Designing an antibody Fv against Protein S100

An aspartate stands out on a largely hydrophobic stretch of helix in Protein S100, the mammalian target of this design. Nonpolar side chains lie to one side of it and an acidic tail to the other.

The target sequence is: METPLEKALTTMVTTFHKYSAREGSKLTLSRKELKELIKKELCLGEMKESSIDDLMKSLDKNSDQEIDFKEYSVFLSTLCMAYNDFFLEDSQ

The starting antibody Fv is: VH: QVQLVQSGAEVKKPGASVKVSCKAFGYSFLLYEIHWVRQAPGQGLEWVGWIFPLLGLIRYAQKFQGRVTMTRDTSISTAYMELSRLRSDDTAVYYCARRSEENGLAFDSWGQGTMVTVSS VL: DIQMTQSPSSVSASVGDRVTIACQASQYISNELNWYQQRPGKAPQLLIYAASNLHSGVPSRFSGSGSGTDFTLTINSLQPEDFATYYCQQTHYGPLTFGGGTKLEIK

Folding the sequences together gives this model.
């Protein structure tokens, strides 16, 4: 049986592959694939192109203009840390 | 080079509102919490609250609940702090600061400060 | 809320002296304490993070120590540019809190 935490981890992985498999290397997210992932999976709506460019620059540590799974994992961890800060203040 | 540039000094009357801006350069604005800290003349540092720009998550210090609003415009990499129903004891320099994820969650970059003076 | 108590509130020292500034938390905060330097008329600047780690570009004459509730900032061989106010900050519990500051005056 899959625990809720195991299901969450599986969802993170399958979400990456859902978008990385669309074009180019299936091991990485292109700028277009990242934009769609954020729009659809994080429900953030339309983002300005300059914001996507800045995000790509921050995530793309090896400067190959694609986001590998390691970089994606760091991105998700950053979001989790922001939610954790939000949660801890709420629990008071 | 990471830089935070704030709007200019403001002079307000009691009961008014002020909106201070903080424009980010040299890093991904969306991925770092922006904290607001104020300092009354001759006094120490007082935390006001934070915003996480990508998700729009916000938290305010209890003292400012109901009077402060933190927002951002992601298209111009700018955070805002608005303080309403101003009193004379709100006279302070207001700083924005970026919270680092690599440096022990410390504020590793600060704006130059915005002086807000509340007087009749 | 965690109260952060700094001592002394002010200190006068000569160039070349060793200065020690204390910061005490009202509760256990592990090593989650940062130090900031604020020169007159300027914004604060990060000096030390996580109790003992020097921020990039900070001279080695600065050091931090402590964990739990008692923390110390030390300046070895004080320089004229070290005239400033120093603040500790805890990041262990929300809301984030600062110490009251220690003003260092150079004779």
């Amino acid at each position: 049986m899959e625990t809720p935490l195991e299901k969450a981890l599986t969802t993170m992985v399958t979400t990456f592959h859902k978008y990385s498999a669309r074009e180019g290397s299936k091991l990485t997210l292109s700028r277009k694939e990242l934009k769609e992932l954020i729009k659809k999976e994080l429900c953030l709506g339309e983002m300005k192109e300059s914001s996507i460019d800045d995000l790509m620059k921050s995530l793309d540590k090896n400067s190959d203009q694609e986001i590998d799974f390691k970089e994606y994992s760091v991105f998700l961890s950053t979001l989790c840390m922001a939610y954790n800060d939000f949660f801890l203040e709420d629990s008071q | 080079q990471v830089q935070l540039v704030q709007s200019g000094a403001e002079v307000k009357k009691p009961g008014a509102s002020v909106k201070v801006s903080c424009k980010a350069f040299g890093y991904s604005f969306l991925l770092y919490e922006i904290h607001w800290v104020r300092q009354a003349p001759g006094q120490g540092l007082e935390w006001v609250g934070w915003i996480f720009p990508l998700l729009g998550l916000i938290r305010y210090a209890q003292k400012f609940q109901g009077r402060v609003t933190m927002t951002r415009d992601t298209s111009i990499s700018t955070a805002y702090m608005e303080l309403s129903r101003l009193r004379s004891d709100d006279t302070a320099v207001y700083y924005c600061a970026r919270r680092s994820e690599e440096n022990g969650l410390a504020f590793d970059s600060w704006g130059q400060g915005t002086m807000v003076t509340v007087s009749s | 809320d965690i109260q952060m108590t700094q001592s002394p509130s002010s200190v006068s020292a000569s160039v070349g002296d060793r200065v020690t500034i204390a910061c005490q938390a009202s509760q256990y905060i592990s090593n989650e304490l940062n130090w900031y330097q604020q020169r007159p008329g300027k914004a604060p600047q990060l000096l030390i993070y996580a109790a003992s780690n020097l921020h990039s570009g900070v001279p080695s004459r600065f050091s931090g120590s402590g964990s739990g509730t008692d923390f110390t900032l030390t300046i070895n061989s004080l320089q004229p540019e070290d005239f400033a106010t120093y603040y500790c900050q805890q990041t262990h519990y929300g809301p984030l809190t600062f110490g009251g500051g220690t003003k260092l005056e150079i004779k």

Every structure here comes from a model, and every effect on binding is predicted from those structures rather than measured. Numbering runs sequentially along each chain. Binder residues are marked VH or VL, and unmarked residues belong to the target.

At the start, that aspartate, Asp85, forms a salt bridge with VH Arg99. The CDR-H2 region covers the neighbouring hydrophobic surface and reaches the tail at Glu89 and Asp90. Each mutant is made from the current lead, the best design so far, and compared with it.

In the model, does VH L55I tighten or loosen the complex? It loosens it. VH Leu55 rests against Leu79 and Tyr83, while the mutant cannot be placed reliably. Isoleucine is just as greasy but branches closer to the backbone, so shape may matter here. Leucine stays.

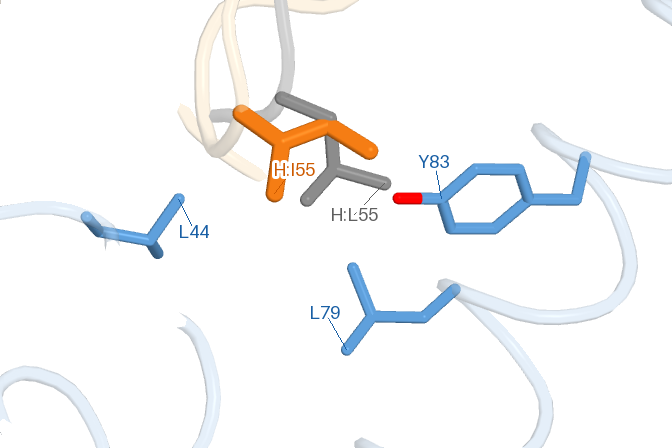
VH L55I is shown with the old side chain in gray, the new one in orange, and target residues Leu44, Leu79 and Tyr83 in blue. Dashes in these pictures mark polar contacts in a single prediction; the text goes by what most predictions agree on, which may be fewer bonds.

With VH R59Y, is binding tightened or loosened? Loosened, by the prediction. VH Arg59 hydrogen-bonds to the Phe86 backbone and forms salt bridges with Glu89 and Asp90. The mutant's geometry is uncertain, but a neutral tyrosine cannot pair with those charges, which probably explains the loss. Arginine is kept.

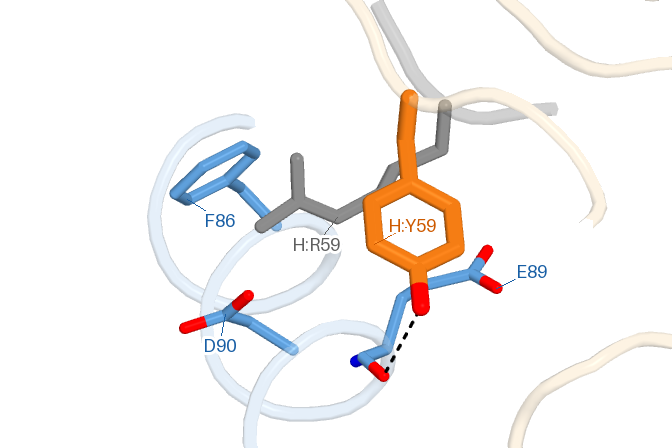
VH R59Y is shown beside Phe86, Glu89 and Asp90.

Would a mutant with VH L54F and VL G94A bind more weakly than the current lead, or more strongly? More strongly, the model suggests, and both edits are carried forward. VH Leu54 touches Leu44 and Phe75, whereas phenylalanine also reaches Ile38, Leu42, Met47 and Leu79, apparently filling a hydrophobic pocket. VL Ala94 meets Glu89, where glycine has no steady contact. This mutant alone cannot divide the credit.

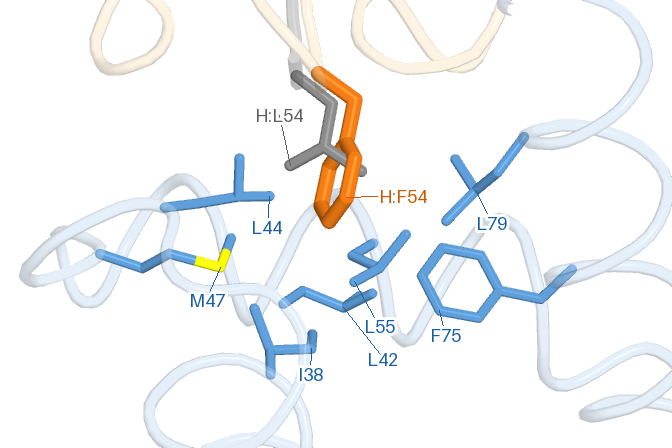
VH L54F is shown among Ile38, Leu42, Leu44, Met47, Leu55, Phe75 and Leu79.

True or false: with VH L55H, the Fv no longer binds as well as the current lead? True, predicted binding is far weaker, and the edit is dropped. VH Leu55 now lies against Leu44, Leu79 and Tyr83. No dependable structure emerges for histidine, but its polar ring is plausibly a poor match for such oily neighbours.

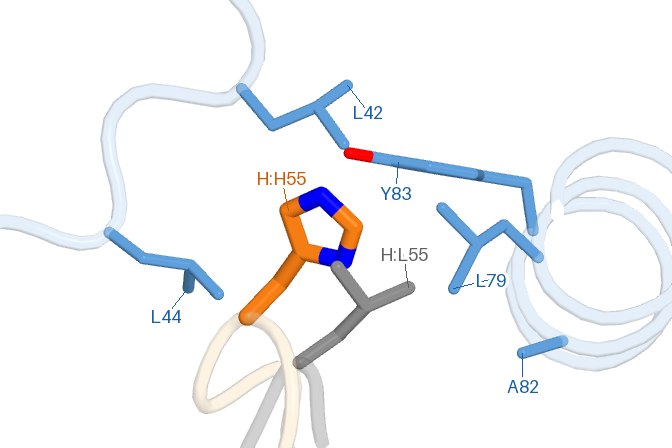
VH L55H is shown with Leu42, Leu44, Leu79, Ala82 and Tyr83.

Do VH F52I and VH R59V together improve affinity? No, computed affinity drops sharply, and neither is kept. VH Phe52 covers Thr78, Leu79 and Ala82, while VH Arg59 holds the Phe86 backbone and pairs with Asp90. The model cannot settle on a placement for the mutant. Losing the broad ring, the charge or both could be responsible.

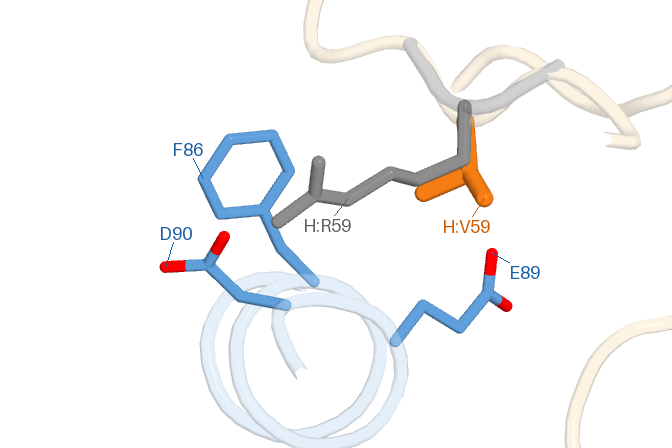
VH R59V is laid onto the earlier design's pose, beside Phe86, Glu89 and Asp90.

Does VH W50R tighten or loosen the modelled complex? It loosens it greatly, so tryptophan stays. VH Trp50 lies across Asp85 and Phe86 and hydrogen-bonds to Glu89. Where arginine would sit is unclear, but a positive charge near these acids seems a poor exchange for the large, flat ring.

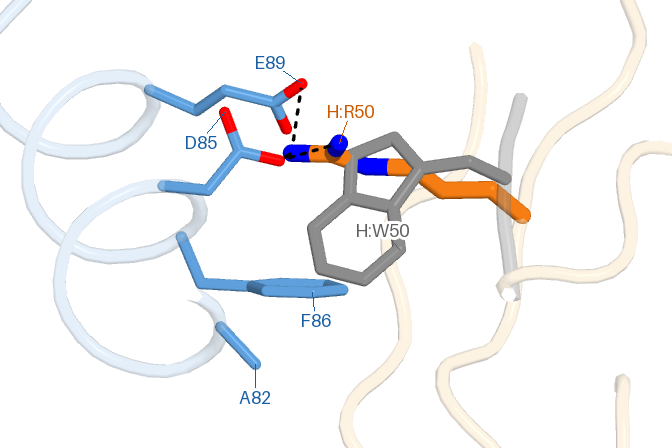
VH W50R is shown with Ala82, Asp85, Phe86 and Glu89.

With VH L30Q, is binding tightened or loosened? Tightened, according to the model, and the edit joins the current lead. VH Leu30 simply leans on Ser51, whereas glutamine hydrogen-bonds to its backbone. The backbone of framework residue VH Ser75 also gains hydrogen bonds to Ser50 and Ser51. An amide probably suits this polar edge better than a hydrocarbon does.

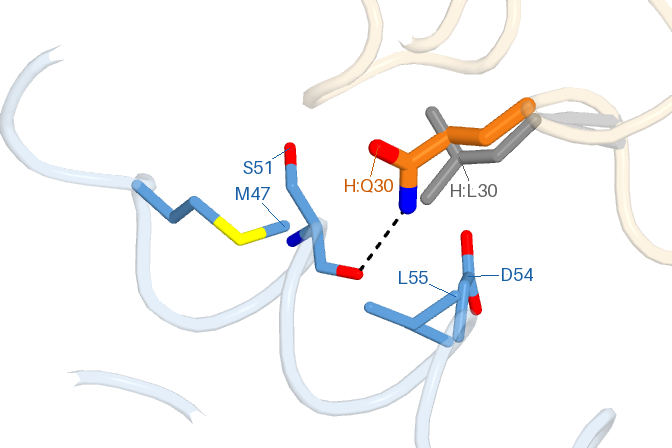
VH L30Q is shown near Met47, Ser51, Asp54 and Leu55.

Would a mutant with VH R59F and VL A94N bind more weakly or more strongly? Much more weakly, by the prediction, and both edits are discarded. VH Phe59 still touches Glu89 but gives up the arginine's hold on Phe86 and its salt bridge to Asp90. VL Asn94 also stays against Glu89, without the backbone hydrogen bond that alanine makes to Gln92. Either loss may contribute.

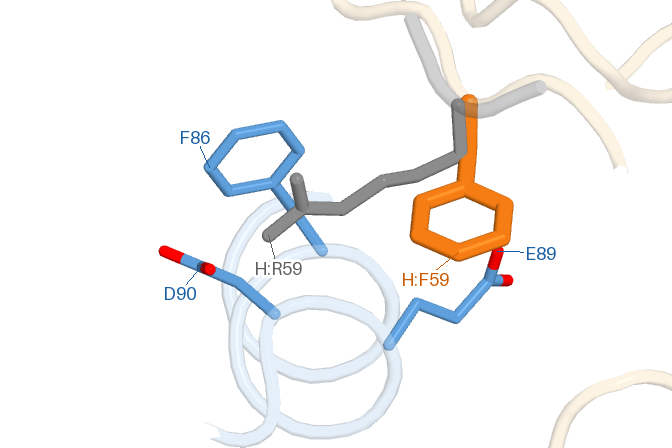
VH R59F is shown beside Phe86, Glu89 and Asp90.

True or false: with VH F54L, the Fv no longer binds as well as the current lead? True, it is predicted to bind less well. Returning to leucine keeps the contacts with Leu44 and Phe75 but loses Ile38, Leu42, Met47 and Leu79. Because VL Ala94 is unchanged, this mutant isolates a benefit of VH Phe54, most likely its fuller occupation of the pocket. Phenylalanine remains.

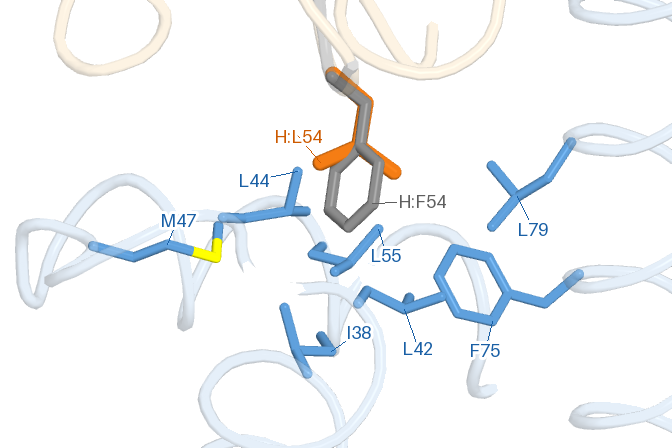
VH F54L is shown among Ile38, Leu42, Leu44, Met47, Leu55, Phe75 and Leu79.

Does combining VH F52H with VH L55F improve affinity? No, expected affinity falls a long way, and the current lead stands. VH Phe52 and VH Leu55 both press on Leu79, with Ala82, Leu44 and Tyr83 completing their patch. The mutant yields no trustworthy structure, so added polarity at one position and crowding at the other are only possible explanations.

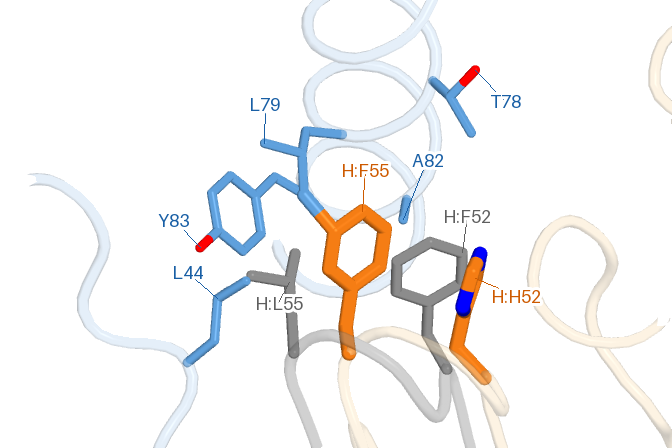
VH L55F and VH F52H are shown with Leu44, Thr78, Leu79, Ala82 and Tyr83.

In the model, does VH L105R tighten or loosen the complex? It tightens it, and the edit is adopted. VH Leu105, in CDR-H3, has no consistent contact with the target, but arginine forms a salt bridge with Asp85. The likely gain comes from giving an idle position a long side chain of complementary charge.

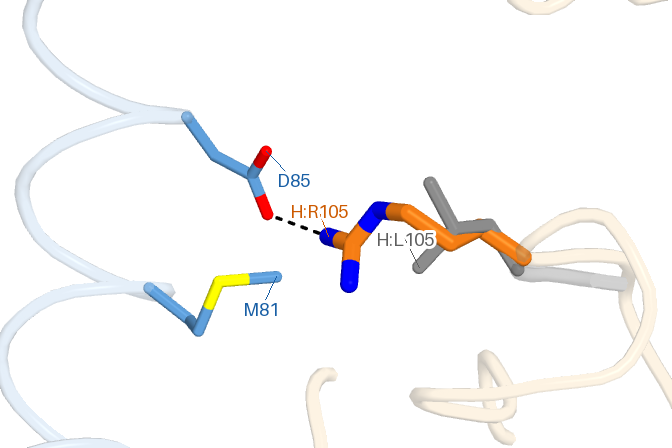
VH L105R is shown beside Met81 and Asp85.

With VH E33H, is binding tightened or loosened? Loosened, as computed, so glutamate stays. VH Glu33, in CDR-H1, sits against Asp85 despite their like charges. Histidine hydrogen-bonds to Asp85 and touches Ala82. Elsewhere, the VH Phe29 backbone gains a hydrogen bond to Asp54, while VH Ser28 loses its bond to Ser58. The local chemistry looks improved, so these contacts do not readily explain the result.

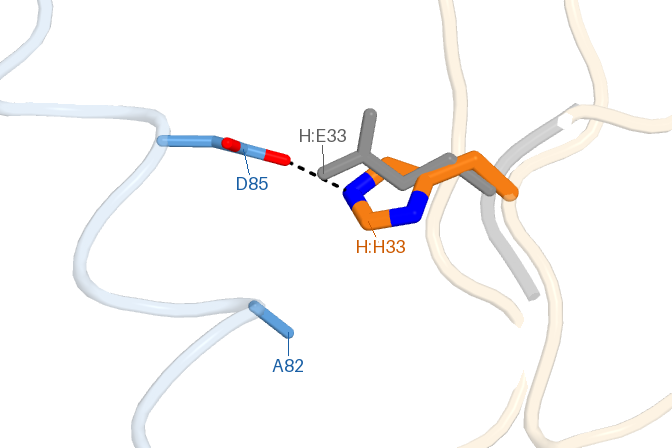
VH E33H is shown beside Ala82 and Asp85.

Would the VH R59K mutant bind more weakly or more strongly? Probably neither, as the predictions are roughly equal, and arginine is retained. Lysine only grazes Phe86 and Leu88, giving up the arginine's bond to the Phe86 backbone and its contact with Glu89. VH Trp50 and VL Ala94 also let go of Glu89, while VL Gln27 and VL Tyr93 pick up Ser91. The preserved charge and new contacts may offset the losses.

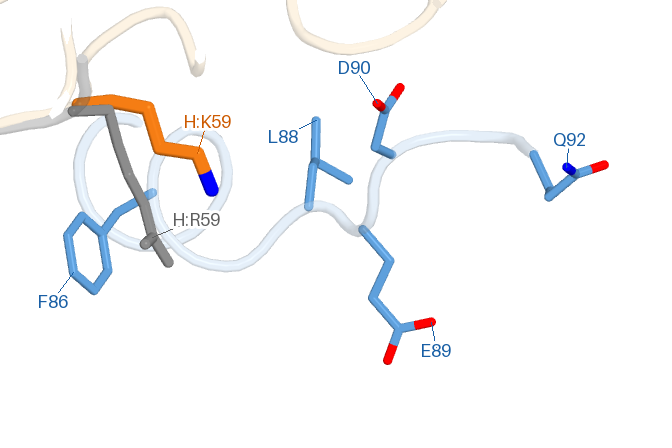
VH R59K is shown with Phe86, Leu88, Glu89, Asp90 and Gln92.

True or false: with VL P95N, the Fv no longer binds as well as the current lead? False, it is predicted to bind better, and the edit is kept. VL Pro95, in CDR-L3, merely brushes Gln92. Asparagine lies against Asp90 and hydrogen-bonds to the backbone and side chain of Ser91. VL Asp1, VL Ile2 and VH Arg59 gain hydrogen bonds to Gln92, Ser91 and Leu88 respectively, while contacts with Glu89 are lost. The amide seems to give the tail a polar anchor that proline cannot offer.

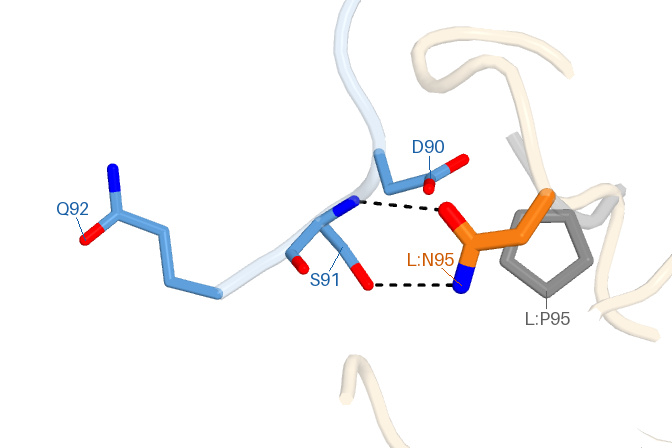
VL P95N is shown beside Asp90, Ser91 and Gln92.

With VL Asn95 in place, does VH R59K improve affinity? No, modelled affinity holds about steady, and arginine again stays. Lysine keeps the salt bridge with Asp90 but lacks the arginine's hydrogen bonds to the Phe86 and Leu88 backbones. This suggests that positive charge matters more here than those particular bonds.

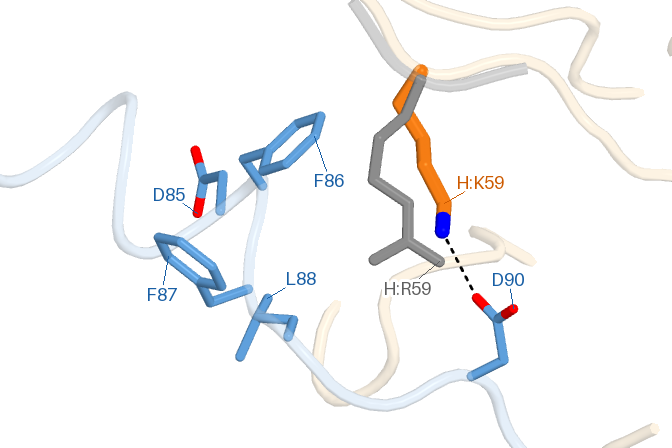
VH R59K is shown with Asp85, Phe86, Phe87, Leu88 and Asp90.

Does VH F29L tighten or loosen the modelled complex? It tightens it, and the edit is carried forward. VH Phe29 has no steady target contact, and leucine only skims Asp54. However, VH Ser28 switches its hydrogen bond from Ser58 to Asp54, VH Gln30 also bonds to Asp54, and VL Ala94 meets Asp90. The benefit is probably indirect, with the smaller side chain letting CDR-H1 settle differently.

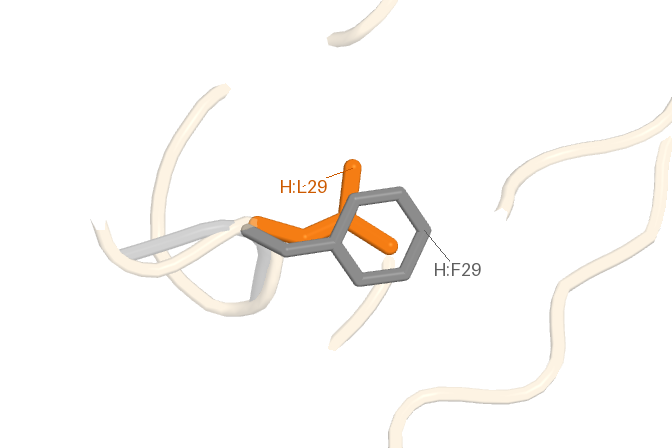
VH F29L is shown with no target residue close enough to be drawn.

The best design overall carries VH F29L, L30Q, L54F and L105R together with VL G94A and P95N. It is predicted to bind far better than the starting Fv, and its interface is modelled with confidence.

Its sequence is: VH: QVQLVQSGAEVKKPGASVKVSCKAFGYSLQLYEIHWVRQAPGQGLEWVGWIFPFLGLIRYAQKFQGRVTMTRDTSISTAYMELSRLRSDDTAVYYCARRSEENGRAFDSWGQGTMVTVSS VL: DIQMTQSPSSVSASVGDRVTIACQASQYISNELNWYQQRPGKAPQLLIYAASNLHSGVPSRFSGSGSGTDFTLTINSLQPEDFATYYCQQTHYANLTFGGGTKLEIK

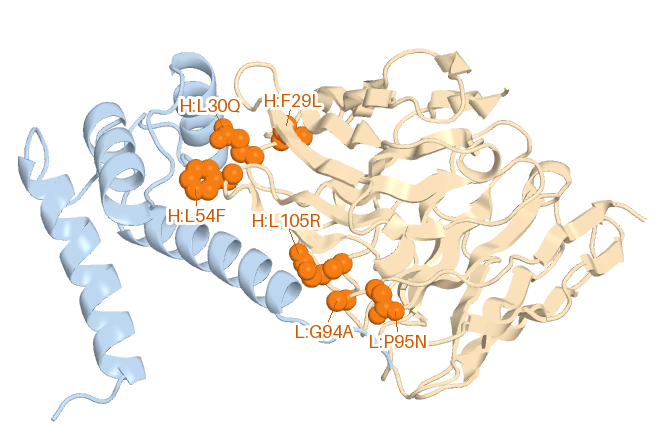
The whole final complex is shown with the target in pale blue, the binder in pale orange, and side chains that differ from the start as orange spheres.

What does this target want from a binder? The predictions favor a hydrophobic core in CDR-H2, with VH Phe54 in the pocket around Leu44 and Phe75, VH Leu55 on Leu79 and Tyr83, and VH Trp50 across Asp85 and Phe86. VH Leu31, VH Phe52 and VH Leu57 complete this surface, although no mutant isolates their contributions.

Around that core, the predictions favor positive charge facing the acids, with arginine at VH 105 joining VH Arg99 on Asp85, and arginine or lysine at VH 59 near Asp90. They also favor amides at the polar edges, VH Gln30 and VL Asn95, and leucine over phenylalanine at VH 29. They argue against shrinking VH Phe54, reshaping VH Leu55 or making it polar, exchanging VH Trp50 for arginine, and removing the charge at VH 59. They also prefer glutamate to histidine at VH 33, even beside the like charge of Asp85.